# Fitting a helical minibinder to a DUF1801 protein

How can a bundle of helices grip a surface made largely of strands and loops? Such a site mixes oily side chains with charges and exposed backbone, and a binder has to cover the oily parts while compensating the polar groups for the water they lose. Our target was a DUF1801 domain-containing protein from an unclassified Virgibacillus, and our binder had 93 residues. All structures and changes in binding here were computed from predicted complexes, not measured.

The target sequence: MYGQKTQETDNSVIEFIENGESIERREEAYMLIDVFSEVTGYDPKMWRTGIIGFGKYNYYFPSGHEGEAPLVGFSPRKAKIGLYIEVEDIQCGELLKQLGPYTVGKYCMYINKVEDIHLDTLKAVVKRSVANLQEKHPHGD

The starting binder: SELEILRELISVLEEIAPKLAQGEEVTEEDFNRAREAMSRSEELKEPGQKSLDALRMMKAAAEEGLPPRPEIVENALRKNGYGRLYDEAYGSR

Co-folded model of the target and the binder:
Amino acid sequence: MYGQKTQETDNSVIEFIENGESIERREEAYMLIDVFSEVTGYDPKMWRTGIIGFGKYNYYFPSGHEGEAPLVGFSPRKAKIGLYIEVEDIQCGELLKQLGPYTVGKYCMYINKVEDIHLDTLKAVVKRSVANLQEKHPHGD
Amino acid sequence: SELEILRELISVLEEIAPKLAQGEEVTEEDFNRAREAMSRSEELKEPGQKSLDALRMMKAAAEEGLPPRPEIVENALRKNGYGRLYDEAYGSR
């Protein structure tokens, strides 16, 4: 797990979803793909870290290190769904209060079920996050 | 000078962030290097510690399969009111 470079791949998103989760989780993953694709305009891509990502940006450190990361995404995990959405610097606290039940784990946001959250609110958070990242990291795709 | 110490601190911290993003192992030695760099200025101890705390949390998240954003250090500094320090480290380049 720790030793995977953050990298977009051509691996099948559908195979990933079908191999690892319950029928309910699979359906939830497809619903989130529809939501994230609609809001971002990007097709889903598998990342080597196990995230289903939408869009990407390039980053550069002054040290000369560089790489790529997804603009947004999610990871359908056995017990919960991890949301890979950058929310710092976009002042989305009021939107998050309207999202519905979520937990903040030590390192990310989690939701239990897609049916329990307000998808329009999720779309708004994703849209704001993507716009902020694209402003900070101009990118061709 | 103070600017040179700031630049060294940010550089050491941002060597850790790419390692996490590239899947390289991050060890206590990596964190110790950052602690040594931040000890060179009393004014940089708190900003440095906030960045280290964020990096430790992201290391743990990466071990659970959620890779860190490459902006970990910048975000930690801005969240805690130290965004100007980050800008200064890069603004004179």

A script chose the mutations, always in the binder, and each trial was built on and compared with the running best.

## Trial 1

We began with Leu20Val + Glu24Gln + Ala60Leu, in helix 1, a loop and helix 3. The starting binder had no reliable placement on the target, so the old residues had no assignable contacts. The modelled interaction got weaker. The variant could not be placed either, leaving no structural explanation.

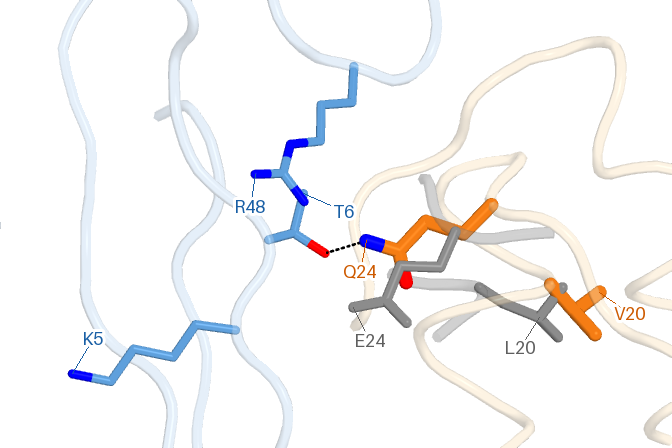
Glu24Gln and Leu20Val near target Lys5, Thr6 and Arg48, with the old binder laid onto the new pose (old side chains gray, new ones orange, target residues blue). Throughout, dashed lines are the polar contacts of just the one model drawn; the text goes by what most predictions agree on, which may be fewer bonds.

## Trial 2

Gln22Ser + Val26Phe + Arg69Ile changed helix 1 and two loop positions of the starting binder, again without known partners. The result was a weaker modelled interaction. The pose remained too uncertain to say why.

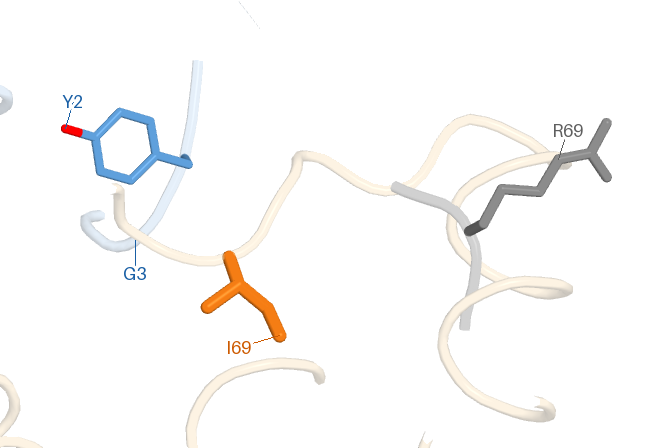
Arg69Ile near target Tyr2 and Gly3, with the old binder laid onto the new pose.

## Trial 3

Met57Glu + Leu66Ile altered helix 3 and the following loop, where neither old residue had dependable contacts. The modelled interaction became much stronger, making this the running best.

Now there was a credible pose. Glu57 formed a salt bridge with target Lys106, and both hydrogen-bonded to and lay against target Tyr107. Ile66 nestled among target Ile51, Ser75, Gly82 and Tyr84. A complementary charge and a better-shaped hydrophobic side chain plausibly anchored the binder, though their contributions could not be separated.

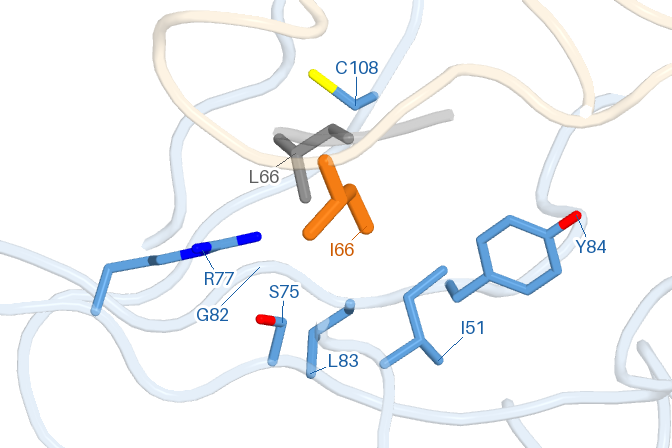
Leu66Ile among target Ile51, Ser75, Gly82 and Tyr84.

## Trial 4

Gly65Asp + Ile66Val + Pro67Leu rewrote that loop. Beside Ile66 in its patch, the Gly65 backbone had hydrogen-bonded to target Arg77, and Pro67 had rested on target Thr49 and Ile51. The modelled interaction weakened sharply, and the binder lost its defined placement. The loop may have needed glycine's freedom, isoleucine's bulk or proline's rigidity.

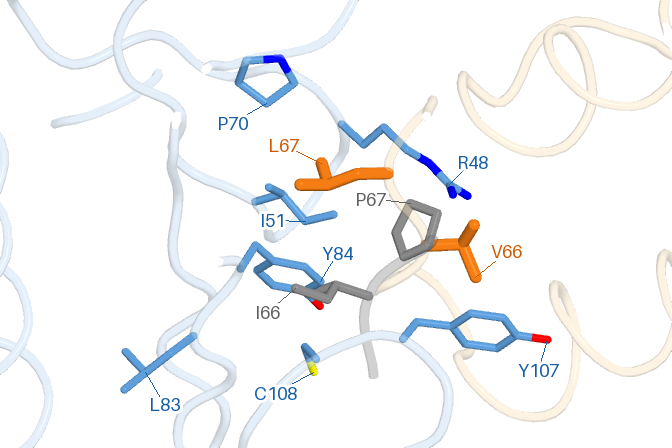
Ile66Val and Pro67Leu with target Arg48, Ile51, Tyr84 and Tyr107.

## Trial 5

Next came Glu24Tyr + Ala54Ser + Gly65Leu. Glu24 and Ala54 had only grazed target Tyr2 and Tyr107, respectively, while Gly65 had bonded to target Arg77. The modelled interaction was much weaker, with no trustworthy pose. Both replacements of Gly65 had now accompanied this result, suggesting that the turn accommodated side chains poorly, though neither was tested alone.

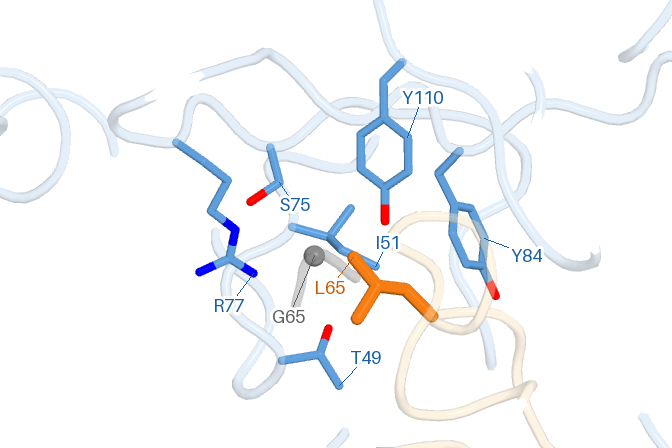
Gly65Leu near target Thr49, Ser75 and Arg77, with the variant laid onto the earlier design's pose.

## Trial 6

Pro18Ala + Ala21Ile + Ala37Val changed helices 1 and 2. Pro18 had leaned on target Phe61 and His65, Ala21 had brushed target Tyr59 and Phe61, and Ala37 had no regular partner. The modelled interaction strengthened greatly, and all three mutations joined the running best.

Ile21 packed against both rings, which Ala18 only skimmed. Binder Glu14 gained contact with target Phe61 and hydrogen bonds to target Ser63. Isoleucine probably covered the aromatic surface better, and removing proline may have regularized the helix.

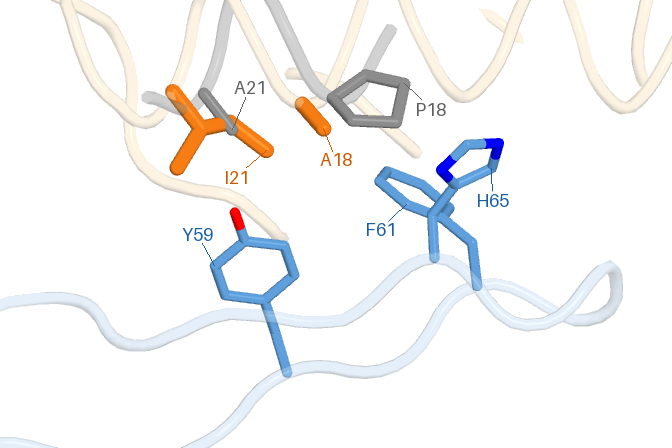
Ala21Ile and Pro18Ala beside target Tyr59, Phe61 and His65.

## Trial 7

Leu6Ile + Ile72Thr + Tyr82Met spanned helices 1, 4 and 5. Leu6 had no consistent contact, Ile72 had lain against target Tyr107, and Tyr82 had just reached target Phe61 and Pro62. The modelled interaction got stronger, and this became the running best.

Thr72 stayed on target Tyr107, while Ile6 and Met82 made no lasting contact. Binder Arg69 gained a hydrogen bond to the backbone of target Pro70 and packing against target Glu86. The benefit may therefore have come indirectly, through a shift in seating.

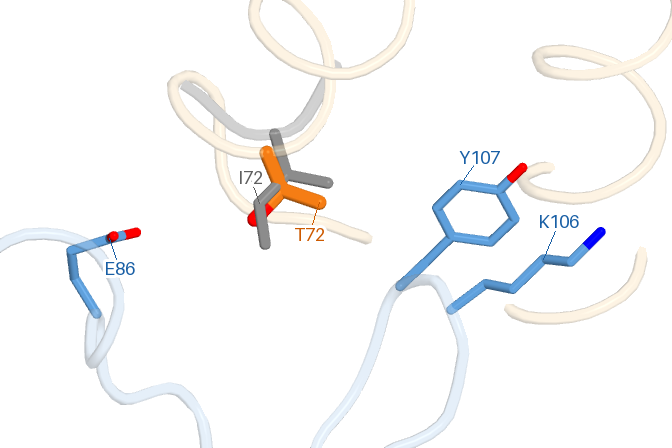
Ile72Thr near target Glu86, Lys106 and Tyr107.

## Trial 8

In helix 4, Thr72Ile + Glu74Phe replaced a threonine touching target Tyr107 and a glutamate touching target Phe61 and Pro62. The modelled interaction was about the same, so the running best stood. Both new residues kept those partners, although binder Arg69 lost its salt bridge to target Glu86. Threonine itself seemed dispensable, unless the phenylalanine compensated.

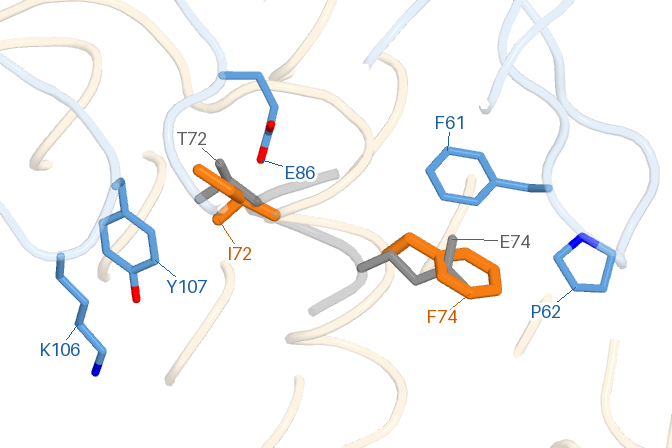
Glu74Phe and Thr72Ile with target Phe61, Pro62 and Tyr107.

## Trial 9

Then came Glu14Met + Ala17His + Arg69Glu. In helix 1, Glu14 and Ala17 had both touched target Phe61, with Glu14 also engaging target Ser63 and His65. From the loop, Arg69 had paired with target Glu86 and hydrogen-bonded to target Tyr57 and the backbone of Pro70, Leu71 and Tyr84.

The modelled interaction became far weaker, and no reliable pose survived. Charge reversal was a likely contributor, since glutamate cannot donate arginine's hydrogen bonds and would repel target Glu86.

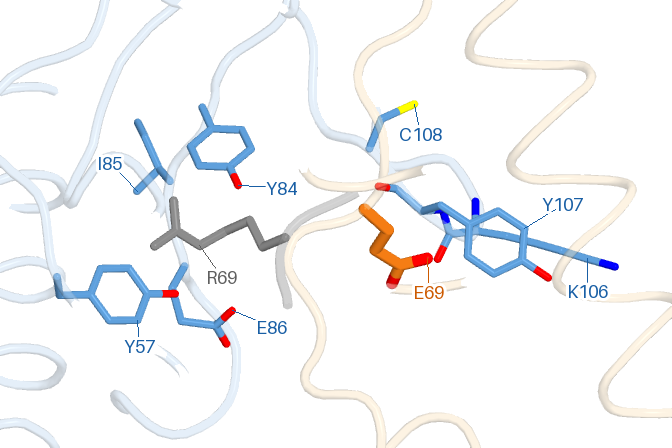
Arg69Glu near target Tyr57, Tyr84 and Glu86, with the variant laid onto the earlier design's pose.

## Trial 10

Ser11Glu + Arg69Ile + Tyr86Asp replaced the same arginine, a helix 1 serine hydrogen-bonded to target His65, and a helix 5 tyrosine resting on target Pro62. A much weaker modelled interaction followed.

Ile69 packed against target Tyr84, Ile85 and Glu86 without polar bonds, Glu11 touched target Ser63 instead of His65, and binder Asp86 had no steady partner. Packing apparently could not replace arginine's network, though the other losses may also have mattered.

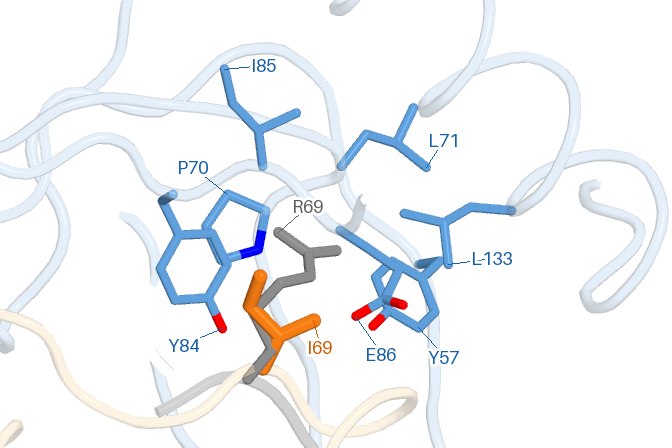
Arg69Ile among target Tyr57, Tyr84, Ile85 and Glu86.

## Trial 11

Lys50Ser + Ala54Thr + Met58Leu ran along helix 3, where Met58 had pressed on target Tyr107, Ala54 had brushed it, and Lys50 had no regular contact. The modelled interaction weakened. Leu58 scarcely reached the ring, and neither Ser50 nor Thr54 engaged the target steadily. Leucine perhaps lacked methionine's reach.

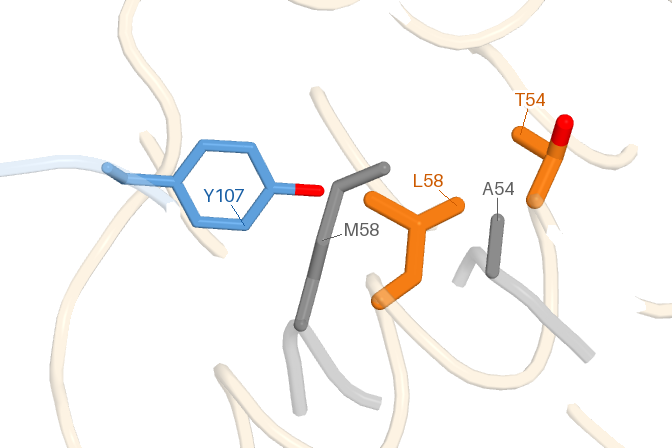
Met58Leu and Ala54Thr beside target Tyr107.

## Trial 12

Glu14Ile + Pro67Ile replaced the glutamate against target Phe61, Ser63 and His65, and the proline on target Thr49 and Ile51. The modelled interaction came out much weaker.

Both isoleucines preserved the packing, and Ile67 added a backbone hydrogen bond to target Tyr84. However, the bonds to target Ser63 vanished, as did those between binder Ser11 and target His65. Those polar losses, or a looser loop, could explain the cost.

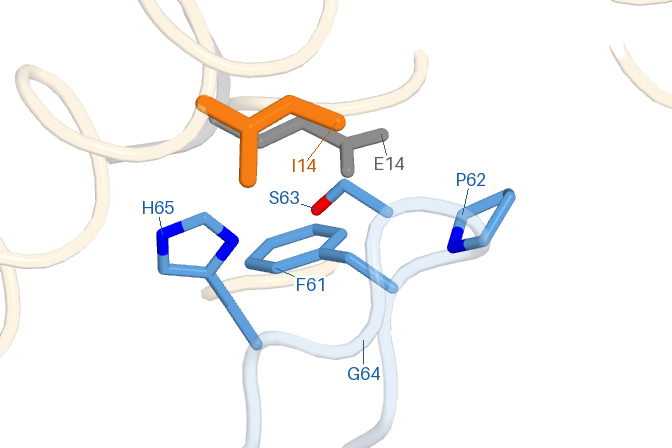
Glu14Ile beside target Phe61, Ser63 and His65.

## Trial 13

Glu14Pro + Ile66Leu changed that glutamate again, along with the isoleucine seated on target Ile51, Ser75, Gly82, Leu83 and Tyr84. This weakened the modelled interaction greatly. Pro14 touched target Ser63 without hydrogen bonding, and Leu66 lost target Ser75. Proline may also have distorted helix 1, while leucine's different branching may have fitted less closely.

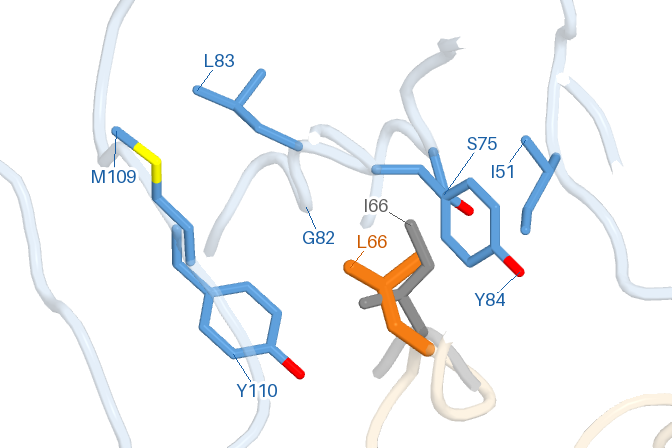
Ile66Leu among target Ile51, Ser75, Gly82, Leu83 and Tyr84.

## Trial 14

Ala54Leu + Asn75Gln enlarged a residue at the edge of target Tyr107 and a helix 4 residue without a steady partner. The modelled interaction hardly changed, and neither mutation was kept. Leu54 still only grazed the ring and Gln75 remained unengaged, so the extra bulk apparently buried little.

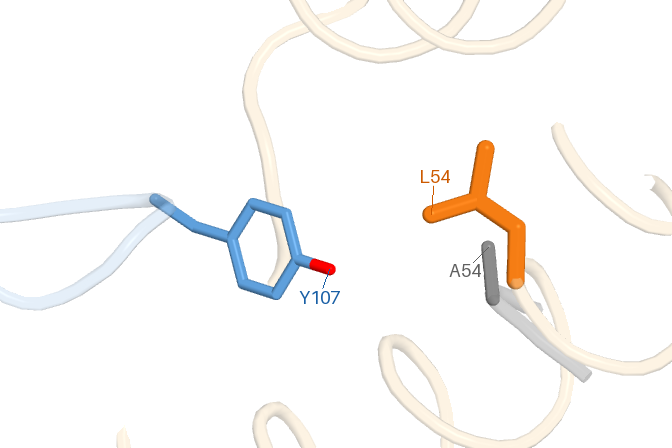
Ala54Leu beside target Tyr107.

## Trial 15

In Pro68Phe + Tyr90Leu, the old loop proline had lightly touched target Tyr84 and Tyr107, and the helix 5 tyrosine had covered target Pro62 and Ser63. The modelled interaction got weaker. Phe68 packed against target Tyr107, but binder Glu57 lost its hold on that residue, and Leu90 reached only target Pro62. The new ring may have displaced an existing contact.

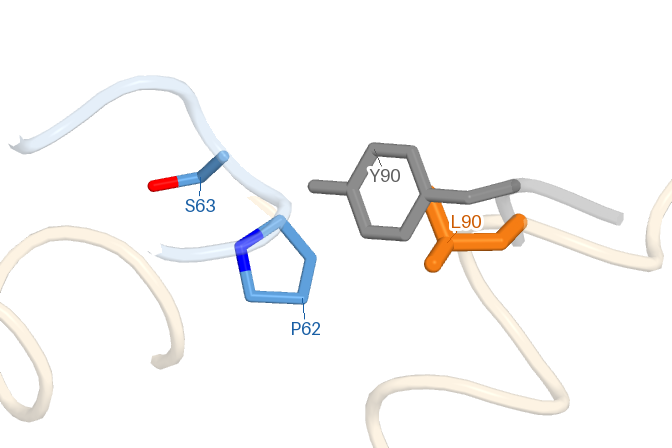
Tyr90Leu beside target Pro62 and Ser63.

## Trial 16

Ser11Arg + Ala54Phe put large side chains where serine had bonded to target His65 and alanine had skimmed target Tyr107. The outcome was a weaker modelled interaction. Arg11 touched target Ser63 and lost the histidine bonds, while Phe54 met target Tyr107 as binder Glu57 left it. Crowding at either position was plausible.

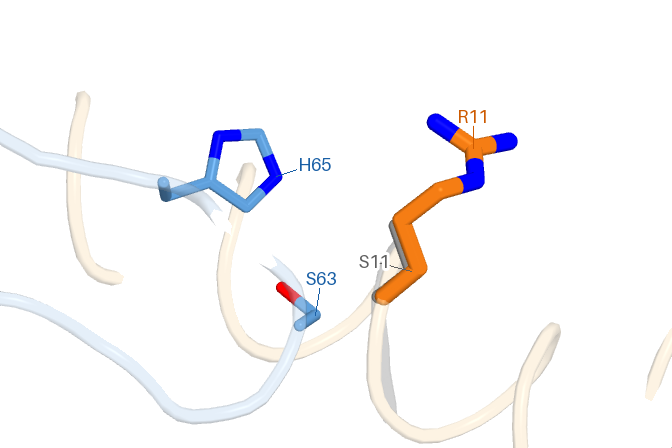
Ser11Arg near target Ser63 and His65.

## Trial 17

Ser11Gly + Tyr90Phe removed hydroxyls from the serine bonded to target His65 and the tyrosine over target Pro62 and Ser63. The modelled interaction held roughly steady, and the running best remained. Gly11 kept the backbone hydrogen bond and Phe90 kept both partners, suggesting that backbone and ring mattered more than the hydroxyls.

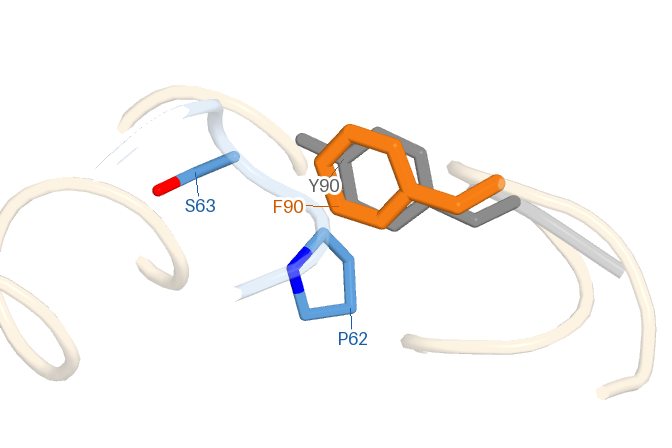
Tyr90Phe beside target Pro62 and Ser63.

## Trial 18

With Ile21Arg + Arg78Leu + Tyr90Asp, charges moved. Ile21 had covered target Tyr59 and Phe61, Arg78 in helix 4 had grazed target Pro62, and Tyr90 had lain on target Pro62 and Ser63. The modelled interaction was far weaker. Arg21 still touched both rings, but Leu78 and Asp90 made no lasting contact. Charged groups probably suited these largely nonpolar patches poorly.

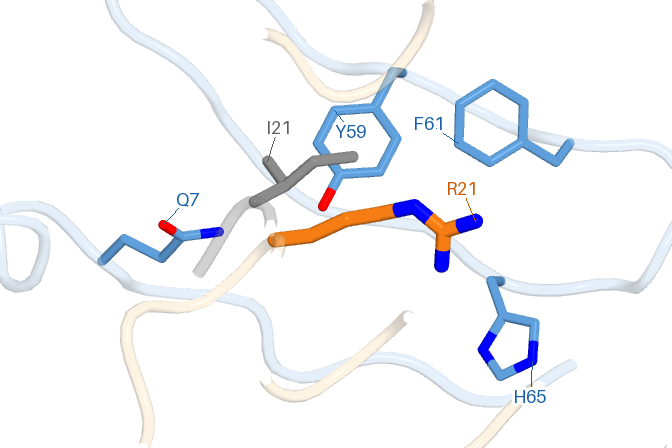
Ile21Arg near target Tyr59, Phe61 and His65.

## Trial 19

Ala54Val + Met58Phe changed two neighbors of target Tyr107, the alanine touching it faintly and the methionine fully. The modelled interaction was essentially unchanged, and the mutations were not kept. Val54 remained marginal, while Phe58 maintained the packing, consistent with position 58 needing enough reach to meet the ring.

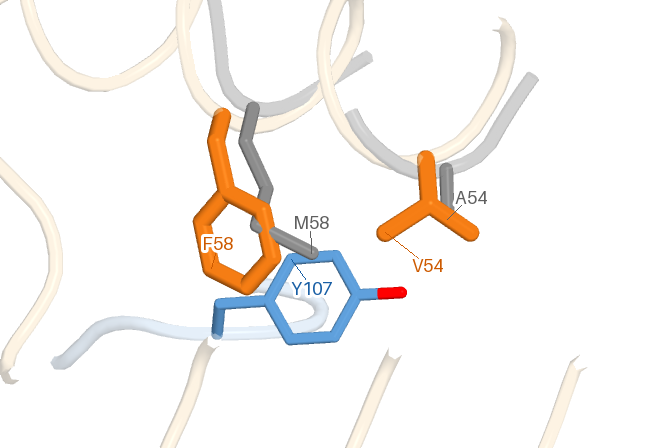
Met58Phe and Ala54Val beside target Tyr107.

## What this target wants from a binder

The overall best came from trial 7, with a much stronger modelled interaction than the start. It carried Leu6Ile + Pro18Ala + Ala21Ile + Ala37Val + Met57Glu + Leu66Ile + Ile72Thr + Tyr82Met.

Its sequence: SELEIIRELISVLEEIAAKLIQGEEVTEEDFNRAREVMSRSEELKEPGQKSLDALREMKAAAEEGIPPRPETVENALRKNGMGRLYDEAYGSR

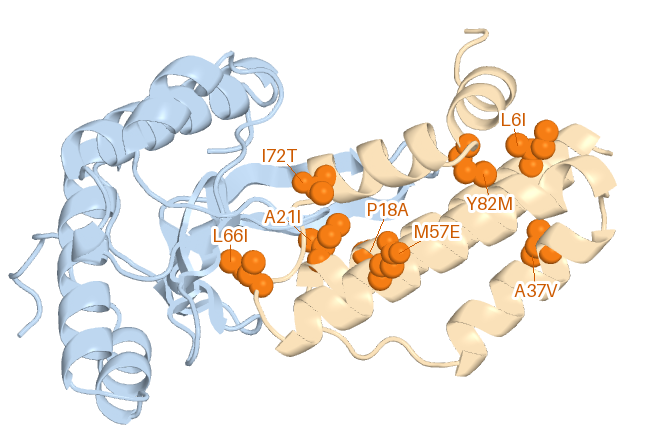
The final complex, with the target pale blue, the binder pale orange, and side chains that differ from the start as orange spheres.

Because mutations always came in groups, the preferences at single positions remained inferences. In the binder's loop, the predictions favored glycine at 65, isoleucine at 66 against target Ile51 and Tyr84, proline at 67, and arginine at 69 to donate hydrogen bonds to the target backbone near Glu86.

On helix 1, they favored a small residue at 11 beside target His65, glutamate at 14 to bond with target Ser63, and a hydrophobic side chain at 21 over target Tyr59 and Phe61. Elsewhere they favored glutamate at 57 opposite target Lys106, methionine or phenylalanine at 58 against target Tyr107, and an aromatic ring at 90 over target Pro62 and Ser63.

The predictions argued against reshaping the loop, trading the hydrogen bonds at binder positions 14 and 69 for hydrophobic packing, putting charges at 21 or 90, and crowding target Tyr107 with extra rings from binder positions 54 or 68.